The target is a DUF2185 domain-containing protein from Comamonadaceae.

Target sequence: MTWNFLQPRNLAVITTNRVVAGENEVLHVSHDEDDGGWQFLDGAAFAEADALVVGLGRMIDSDPTLAELADLPEGFVAKRRSKSDAWVRERRV

Starting antibody Fv, numbered sequentially along each chain: VH: QVQLQQSGAELVKPGASVKLSCKASGYTKVFDFINWVRQRPEQGLEWIGWIRLSSGETQYNEKFKGKATLTTDTSSSTAYMQLSRLTSEDSAVYFCARAGVNKVFNYWGQGTLVTVSA VL: DIVMTQSPATLSVTPGDRVSLSCRASQSVEEELHWYQQKSHESPRLLIKYAKILASGIPSRFSGSGSGSDFTLSINSVEPEDVGVYYCQNTWTLPYTFGAGTKLELK

Predicted starting complex, target first:
Amino acid sequence: MTWNFLQPRNLAVITTNRVVAGENEVLHVSHDEDDGGWQFLDGAAFAEADALVVGLGRMIDSDPTLAELADLPEGFVAKRRSKSDAWVRERRV
Amino acid sequence: QVQLQQSGAELVKPGASVKLSCKASGYTKVFDFINWVRQRPEQGLEWIGWIRLSSGETQYNEKFKGKATLTTDTSSSTAYMQLSRLTSEDSAVYFCARAGVNKVFNYWGQGTLVTVSA
Amino acid sequence: DIVMTQSPATLSVTPGDRVSLSCRASQSVEEELHWYQQKSHESPRLLIKYAKILASGIPSRFSGSGSGSDFTLSINSVEPEDVGVYYCQNTWTLPYTFGAGTKLELK
Repeated sequence: MTWNFLQPRNLAVITTNRVVAGENEVLHVSHDEDDGGWQFLDGAAFAEADALVVGLGRMIDSDPTLAELADLPEGFVAKRRSKSDAWVRERRV
Repeated sequence: QVQLQQSGAELVKPGASVKLSCKASGYTKVFDFINWVRQRPEQGLEWIGWIRLSSGETQYNEKFKGKATLTTDTSSSTAYMQLSRLTSEDSAVYFCARAGVNKVFNYWGQGTLVTVSA
Repeated sequence: DIVMTQSPATLSVTPGDRVSLSCRASQSVEEELHWYQQKSHESPRLLIKYAKILASGIPSRFSGSGSGSDFTLSINSVEPEDVGVYYCQNTWTLPYTFGAGTKLELK
């Protein structure tokens, strides 16, 4: 698989234990303006204890549809209703 | 926006301790780390360690273990660094810097000058 | 500890010059190499993250390249406000380490 992100595979990114466990799909992705970080979330509320740090490559390997977001600019979020739906991008307010 | 406000300059005698502060404003992230960096006169930058604001978890540069102690007050979003048994070699500007999980120091405090003089 | 070696120690330039600053790591730091600029009497400022990604708000005349142990910061047309000291930083392994810096000054 071709790596399309500017960021390296081992870039630390934020997700949740439910996403890593495969219980929930990634439905909300942000590329944050304040630190250039990435979050891969299921869109549900989560406690601080549920947050995990993993490598960017691990996220893409587990769900190749995330590779479409390699060009998501800082300050933007992408949301979808399900894994089979298209991403909708918007600037974070 | 994110800002780091550091405490004022310190003039102290050898053997004393000082406690420096770094107040973060605008912080809402789950993984936020305050890093401390020393810059001695006409020298480069030395990483001292980091503390995670929400938990107090720390990592130290081995060179500074026993010299620096990092603590936090989560209610005020303030990180502290205590420097012990000061000598003239500890005279420096001490910066705090914020990093998220990707470890880049994207916000810096203004620095605190510590002068150790007999 | 990973030693970061920067060269040259001092670089004297004329505005408009294209310059390159070198940073070499004593062992691979992968892409976890960041560049900072420090102007006189100021705090450091992030310029480049992960070897080649331009930080927000940094002019496009700055660029970074390299991976592993050999890295370059380039300024394609130096401006007078670029005077200062440039540091590279390893965050691949603890402790995080900085190079000794390259001082950029005008002729």

All structures and effects come from comparing computed models of the complex, and none is measured.

With heavy-chain V30I, S55N and N106T, the predicted association with the target improves. In CDR-H1, the longer Ile30 keeps valine's contact with target Glu48 and also reaches Ala51. Position 55 in CDR-H2 makes no lasting contact before or after, while Thr106 in CDR-H3 loses a hydrogen bond to the target Asp34 backbone and only grazes Asp34 and Asp35. The added packing may help, but no substitution is tested alone. This mutant becomes the parent sequence.

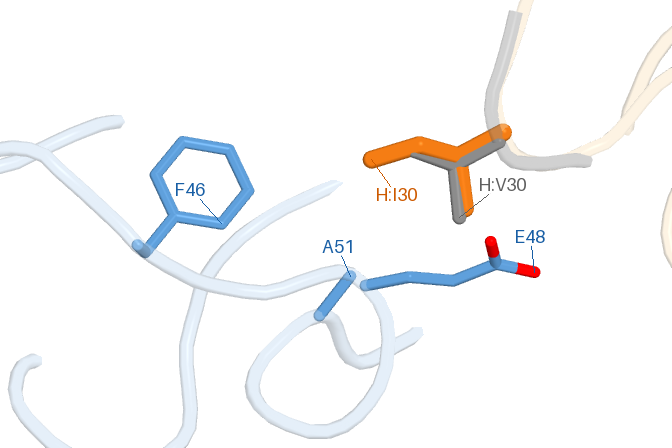
Heavy-chain V30I near target Phe46, Glu48 and Ala51, with the old side chain gray, the new one orange and target residues blue. Each close-up shows one of several predicted models, with close polar atoms joined by dashes; some don't hold up in repeat predictions, and the text doesn't count them.

Relative to the parent sequence, heavy-chain S54R and Y107N with light-chain Y50M are predicted to disfavor complex formation. Heavy-chain Arg54 replaces a hydrogen bond to target Glu48 with a salt bridge, and light-chain Met50 preserves contact with target Pro8 and Leu11. Heavy-chain Asn107 loses tyrosine's packing and backbone hydrogen bond at target Asp34. That loss may contribute, although heavy-chain Arg98 gains a salt bridge to target Asp35.

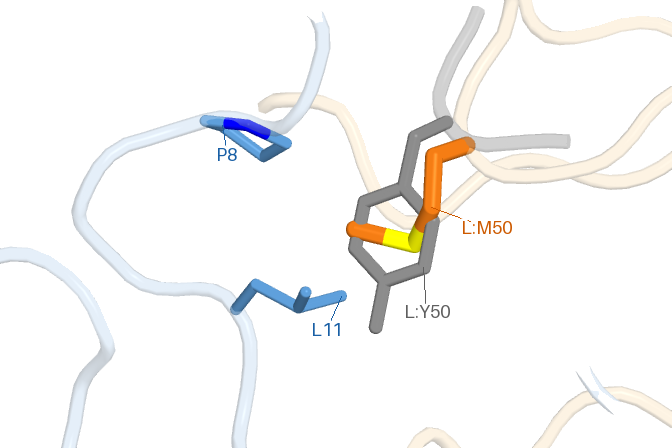
Light-chain Y50M beside target Pro8 and Leu11.

Heavy-chain T106Y produces tighter predicted binding than the parent sequence. Tyrosine lies against target Asp34 and Asp35, which threonine only brushes, suggesting that its large ring covers this loop better. Light-chain Lys49 gains a hydrogen bond to the target Asp35 backbone, while heavy-chain Lys29 and Tyr107 release target Asp32 and Asp34, respectively. The substitution is carried forward.

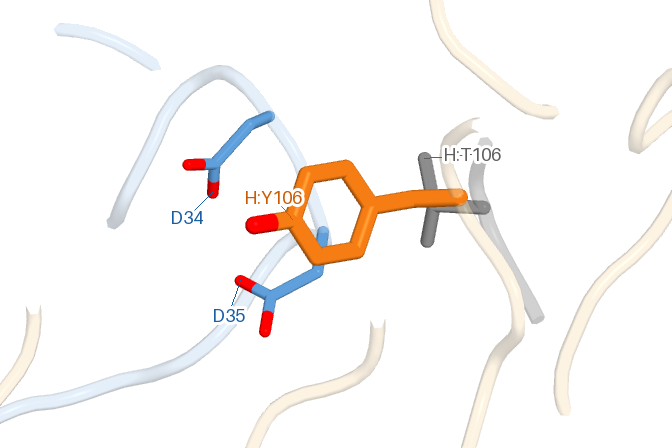
Heavy-chain T106Y beside target Asp34 and Asp35.

With light-chain E30D, the modelled association seems to hold. The shorter acid in CDR-L1 turns a marginal contact with target Asn10 into a hydrogen bond, perhaps one that gains little over bonding to water. The parent sequence keeps glutamate.

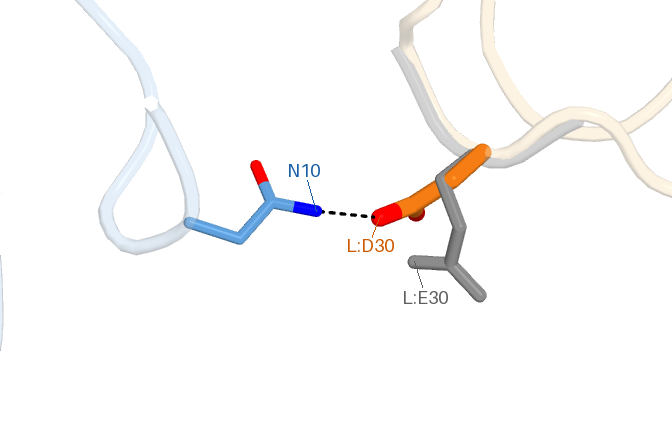
Light-chain E30D near target Asn10.

Heavy-chain I30M and S54G with light-chain I53G are predicted to strongly disfavor complex formation. Heavy-chain Met30 still meets target Phe46 and Glu48 but loses Ala51. The glycines remove the hydrogen bond from heavy-chain Ser54 to target Glu48 and the packing of light-chain Ile53 against target Leu6 and Gln7. These losses plausibly add up, though their shares are unknown, and the mutant is discarded.

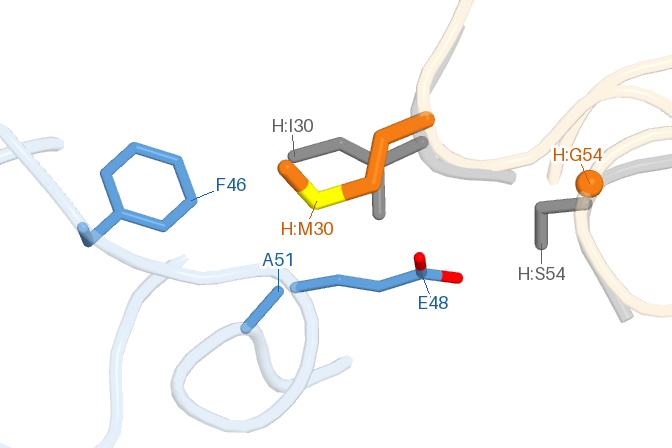
Heavy-chain I30M and S54G with target Phe46, Glu48 and Ala51.

Heavy-chain Y106R gives looser computed binding than the parent sequence. Arginine only skims target Glu33 and Asp34, and light-chain Lys49 loses its bond to the target Asp35 backbone. Heavy-chain Lys29 and Tyr107 regain contacts with this acidic loop, but neither these nor the added positive charge appear to replace tyrosine's packing.

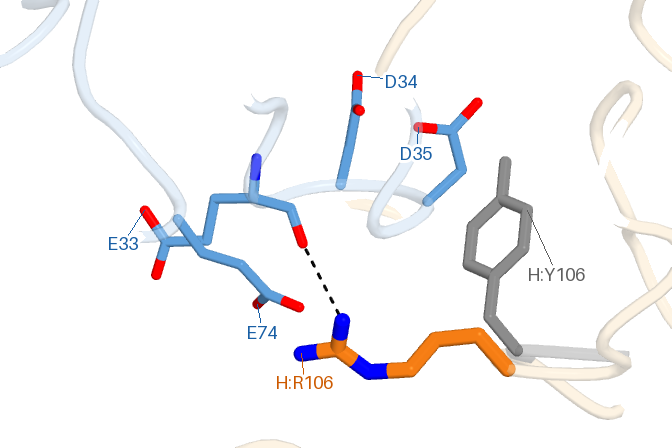
Heavy-chain Y106R with target Glu33, Asp34, Asp35 and Glu74.

With light-chain E31Q, the predicted association is about the same. Acid and amide alike rest against target Pro8, so this CDR-L1 contact probably depends more on shape than on charge. The substitution is not retained.

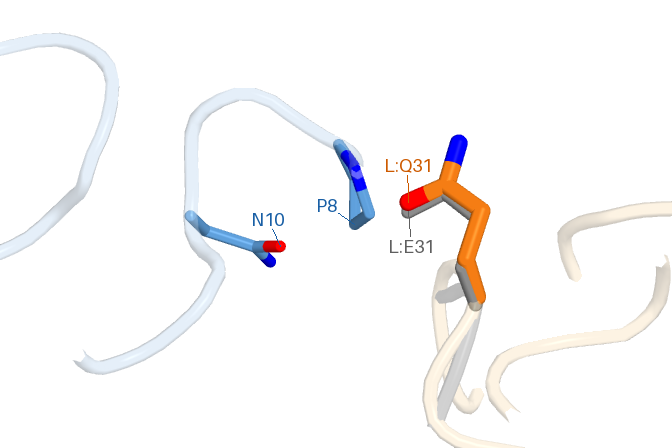
Light-chain E31Q near target Pro8 and Asn10.

Relative to the parent sequence, light-chain Y50H is expected to leave complex formation unaffected. The smaller ring in CDR-L2 stays against target Leu11 but loses Pro8, a contact that seems dispensable in this setting. Tyrosine stays.

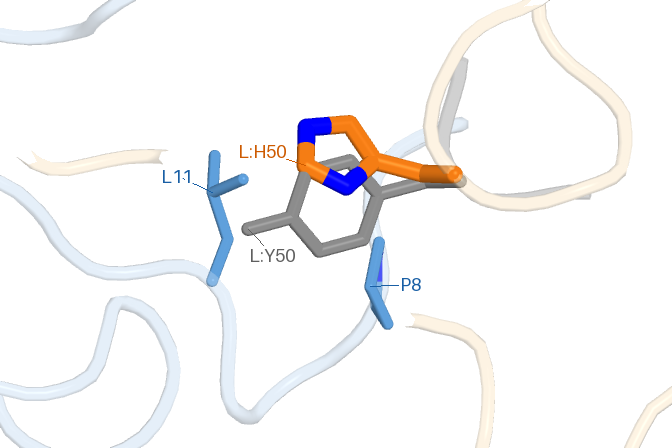
Light-chain Y50H beside target Pro8 and Leu11.

Heavy-chain F31Y and R52G with light-chain Y50N produce looser predicted binding. Heavy-chain Tyr31 keeps phenylalanine's contacts with target Ile14, Ala51 and Val53 and adds a hydrogen bond to the Ala51 backbone. However, heavy-chain Gly52 loses the salt bridge to target Glu48, and light-chain Asn50 retains target Pro8 but not Leu11. Either loss could outweigh the new bond, and none of the substitutions is kept.

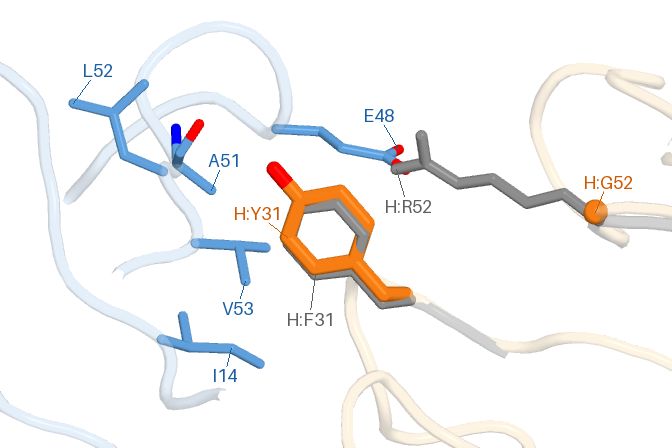
Heavy-chain F31Y and R52G with target Ile14, Glu48, Ala51, Leu52 and Val53.

With heavy-chain Y106K, the modelled association deteriorates. Lysine hydrogen-bonds to the target Glu33 backbone instead of covering Asp34 and Asp35, and light-chain Lys49 again loses its backbone bond. As with arginine, a flexible cation seems a poor substitute for the ring.

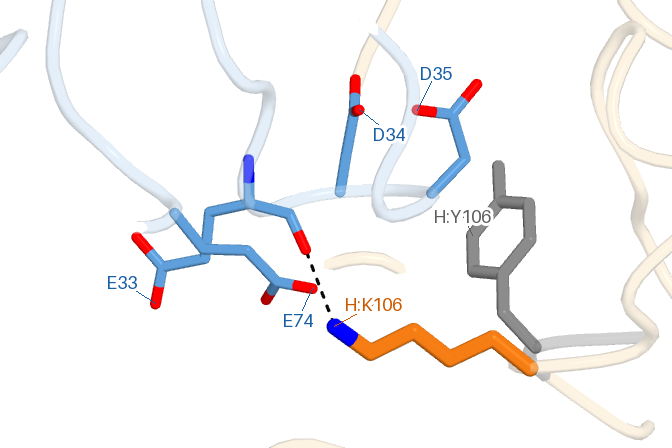
Heavy-chain Y106K with target Glu33, Asp34, Asp35 and Glu74.

Relative to the parent sequence, heavy-chain Y27L, G100P and Y106H are computed to strongly disfavor complex formation. Leu27 in CDR-H1 loses tyrosine's hydrogen bond to target Asp34. In CDR-H3, Pro100 presses more closely than glycine against target Asp35, and His106 contacts that aspartate and bonds to its backbone but leaves target Asp34. Reduced side-chain contact with Asp34 or proline's constraint on the loop could be responsible, but the effects are not separated.

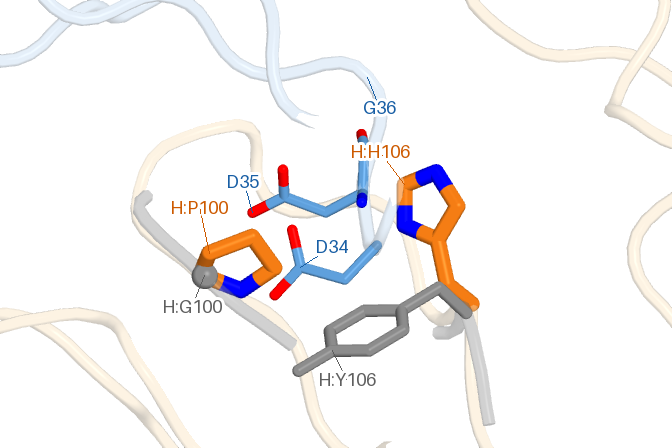
Heavy-chain Y106H and G100P with target Asp34, Asp35 and Gly36.

Light-chain K49R yields predicted binding equivalent to that of the parent sequence. At this framework position, arginine preserves the salt bridge to target Glu74 and the hydrogen bond to the Asp35 backbone. Its extra packing against Asp35 brings no evident benefit, and lysine remains.

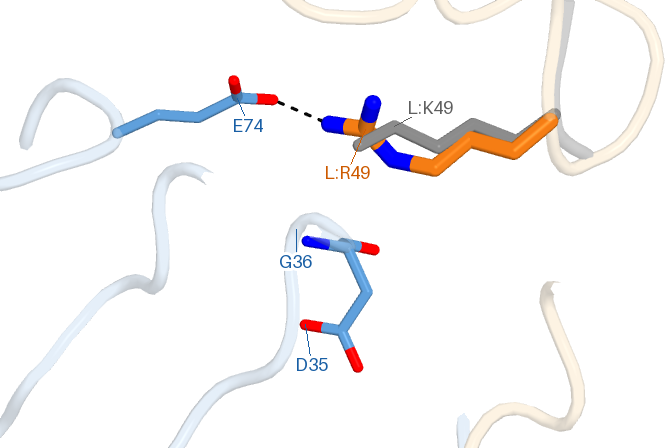
Light-chain K49R with target Asp35, Gly36 and Glu74.

With heavy-chain V101D, the predicted association deteriorates sharply. Val101 in CDR-H3 sits against the nonpolar strand residues Ala12, Ile14 and Val53 of the target, where burying a carboxylate would probably be costly. The mutant cannot be placed reliably on the target, so this explanation rests on valine's contacts alone.

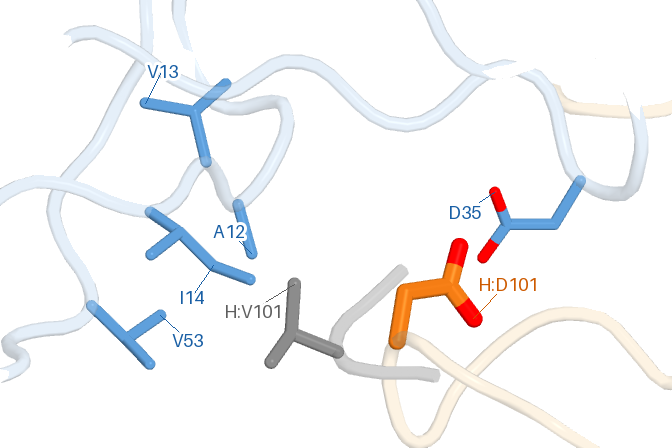
Heavy-chain V101D, overlaid on the parent's pose, with target Ala12, Val13, Ile14, Asp35 and Val53.

Light-chain E32H is predicted to favor complex formation. Glutamate at this CDR-L1 position has no stable target partner, whereas histidine both lies against target Asn10 and hydrogen-bonds to it. A polar ring appears well suited to that residue, and the substitution joins the parent sequence.

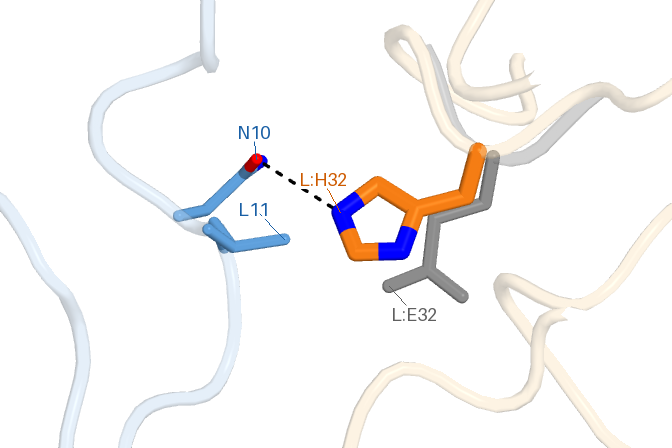
Light-chain E32H near target Asn10 and Leu11.

Heavy-chain K29H gives computed binding comparable to that of the parent sequence. Salt bridges from CDR-H1 to target Asp34 and Asp35 give way to a hydrogen bond with Asp34, suggesting that a full positive charge is not essential here. Lysine is kept.

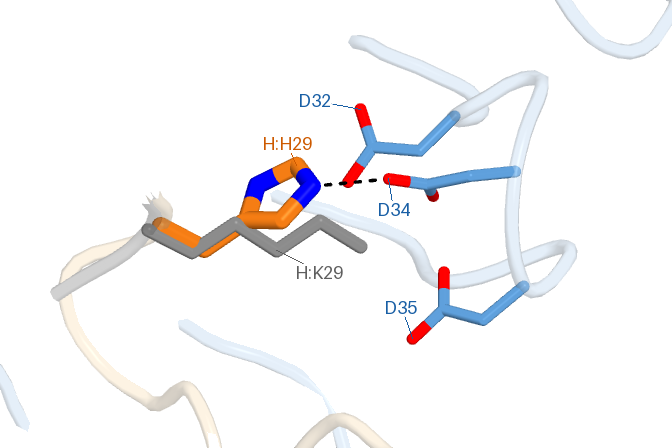
Heavy-chain K29H with target Asp32, Asp34 and Asp35.

With heavy-chain R52Y, the association is expected to hold. Tyrosine trades the CDR-H2 salt bridge to target Glu48 for a hydrogen bond and packing with the same residue, apparently an even exchange. The parent sequence is unchanged.

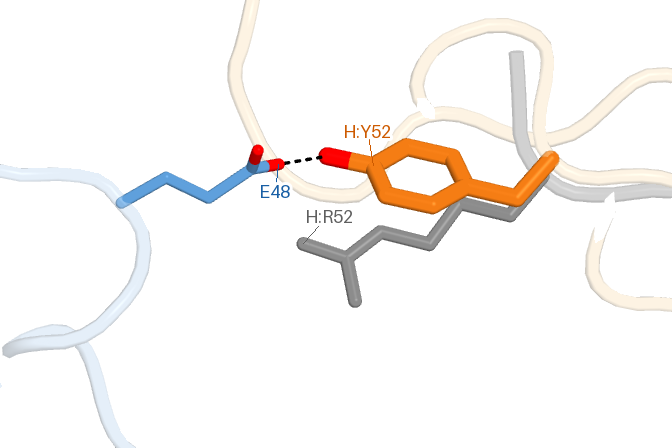
Heavy-chain R52Y beside target Glu48.

Relative to the parent sequence, light-chain I53Y is predicted to disfavor complex formation. Either side chain in CDR-L2 meets target Leu6 and Gln7, and the mutant even gains contacts elsewhere, so the contacts do not explain the decline.

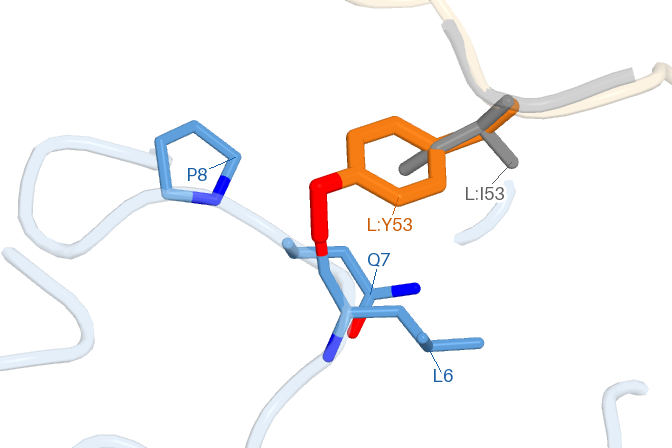
Light-chain I53Y with target Leu6, Gln7 and Pro8.

Heavy-chain S54N produces equivalent modelled binding. Asparagine hydrogen-bonds to target Glu48 as serine does, suggesting that either small polar donor serves. Serine is retained.

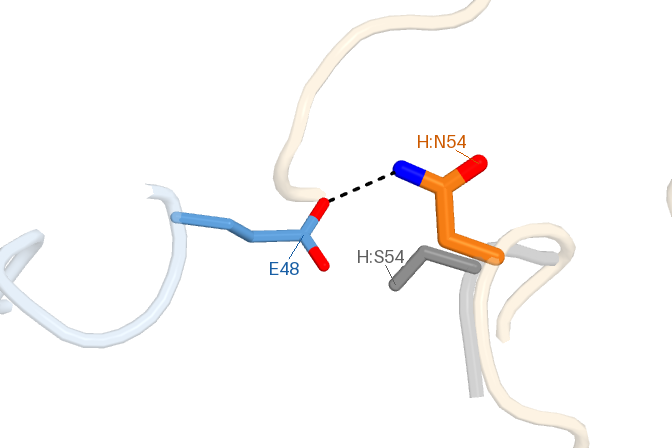
Heavy-chain S54N beside target Glu48.

The best design carries heavy-chain V30I, S55N and N106Y with light-chain E32H. Its interface is modelled with confidence, and its predicted binding is far better than that of the starting antibody.

Final sequence: VH: QVQLQQSGAELVKPGASVKLSCKASGYTKIFDFINWVRQRPEQGLEWIGWIRLSNGETQYNEKFKGKATLTTDTSSSTAYMQLSRLTSEDSAVYFCARAGVNKVFYYWGQGTLVTVSA VL: DIVMTQSPATLSVTPGDRVSLSCRASQSVEEHLHWYQQKSHESPRLLIKYAKILASGIPSRFSGSGSGSDFTLSINSVEPEDVGVYYCQNTWTLPYTFGAGTKLELK

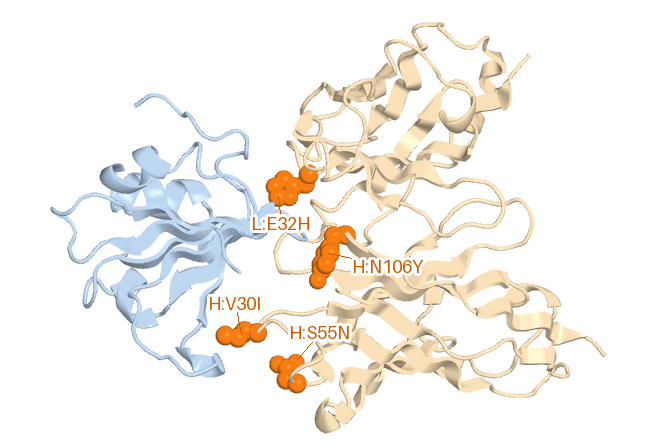
The final complex, with the target pale blue, the binder pale orange and side chains that differ from the start as orange spheres.

Overall, the predictions favor nonpolar side chains against the target's strands: heavy-chain Val101 and Phe31 over target Ala12, Ile14, Ala51 and Val53, probably helped by heavy-chain Ile30. On the target's loops, they favor heavy-chain Tyr106 against Asp34 and Asp35, light-chain His32 against Asn10, and light-chain Ile53 against Leu6 and Gln7. Other contacts allow more choice. Target Glu48 accepts arginine or tyrosine at heavy-chain position 52 and serine or asparagine at 54, target Glu74 accepts lysine or arginine at light-chain position 49, and target Leu11 accepts tyrosine or histidine at light-chain position 50.

The predictions argue against aspartate at heavy-chain position 101, lysine or arginine at heavy-chain position 106 despite the nearby acids, and tyrosine at light-chain position 53. Less certainly, because the evidence comes from combined substitutions, they also disfavor trimming contacting side chains to glycine.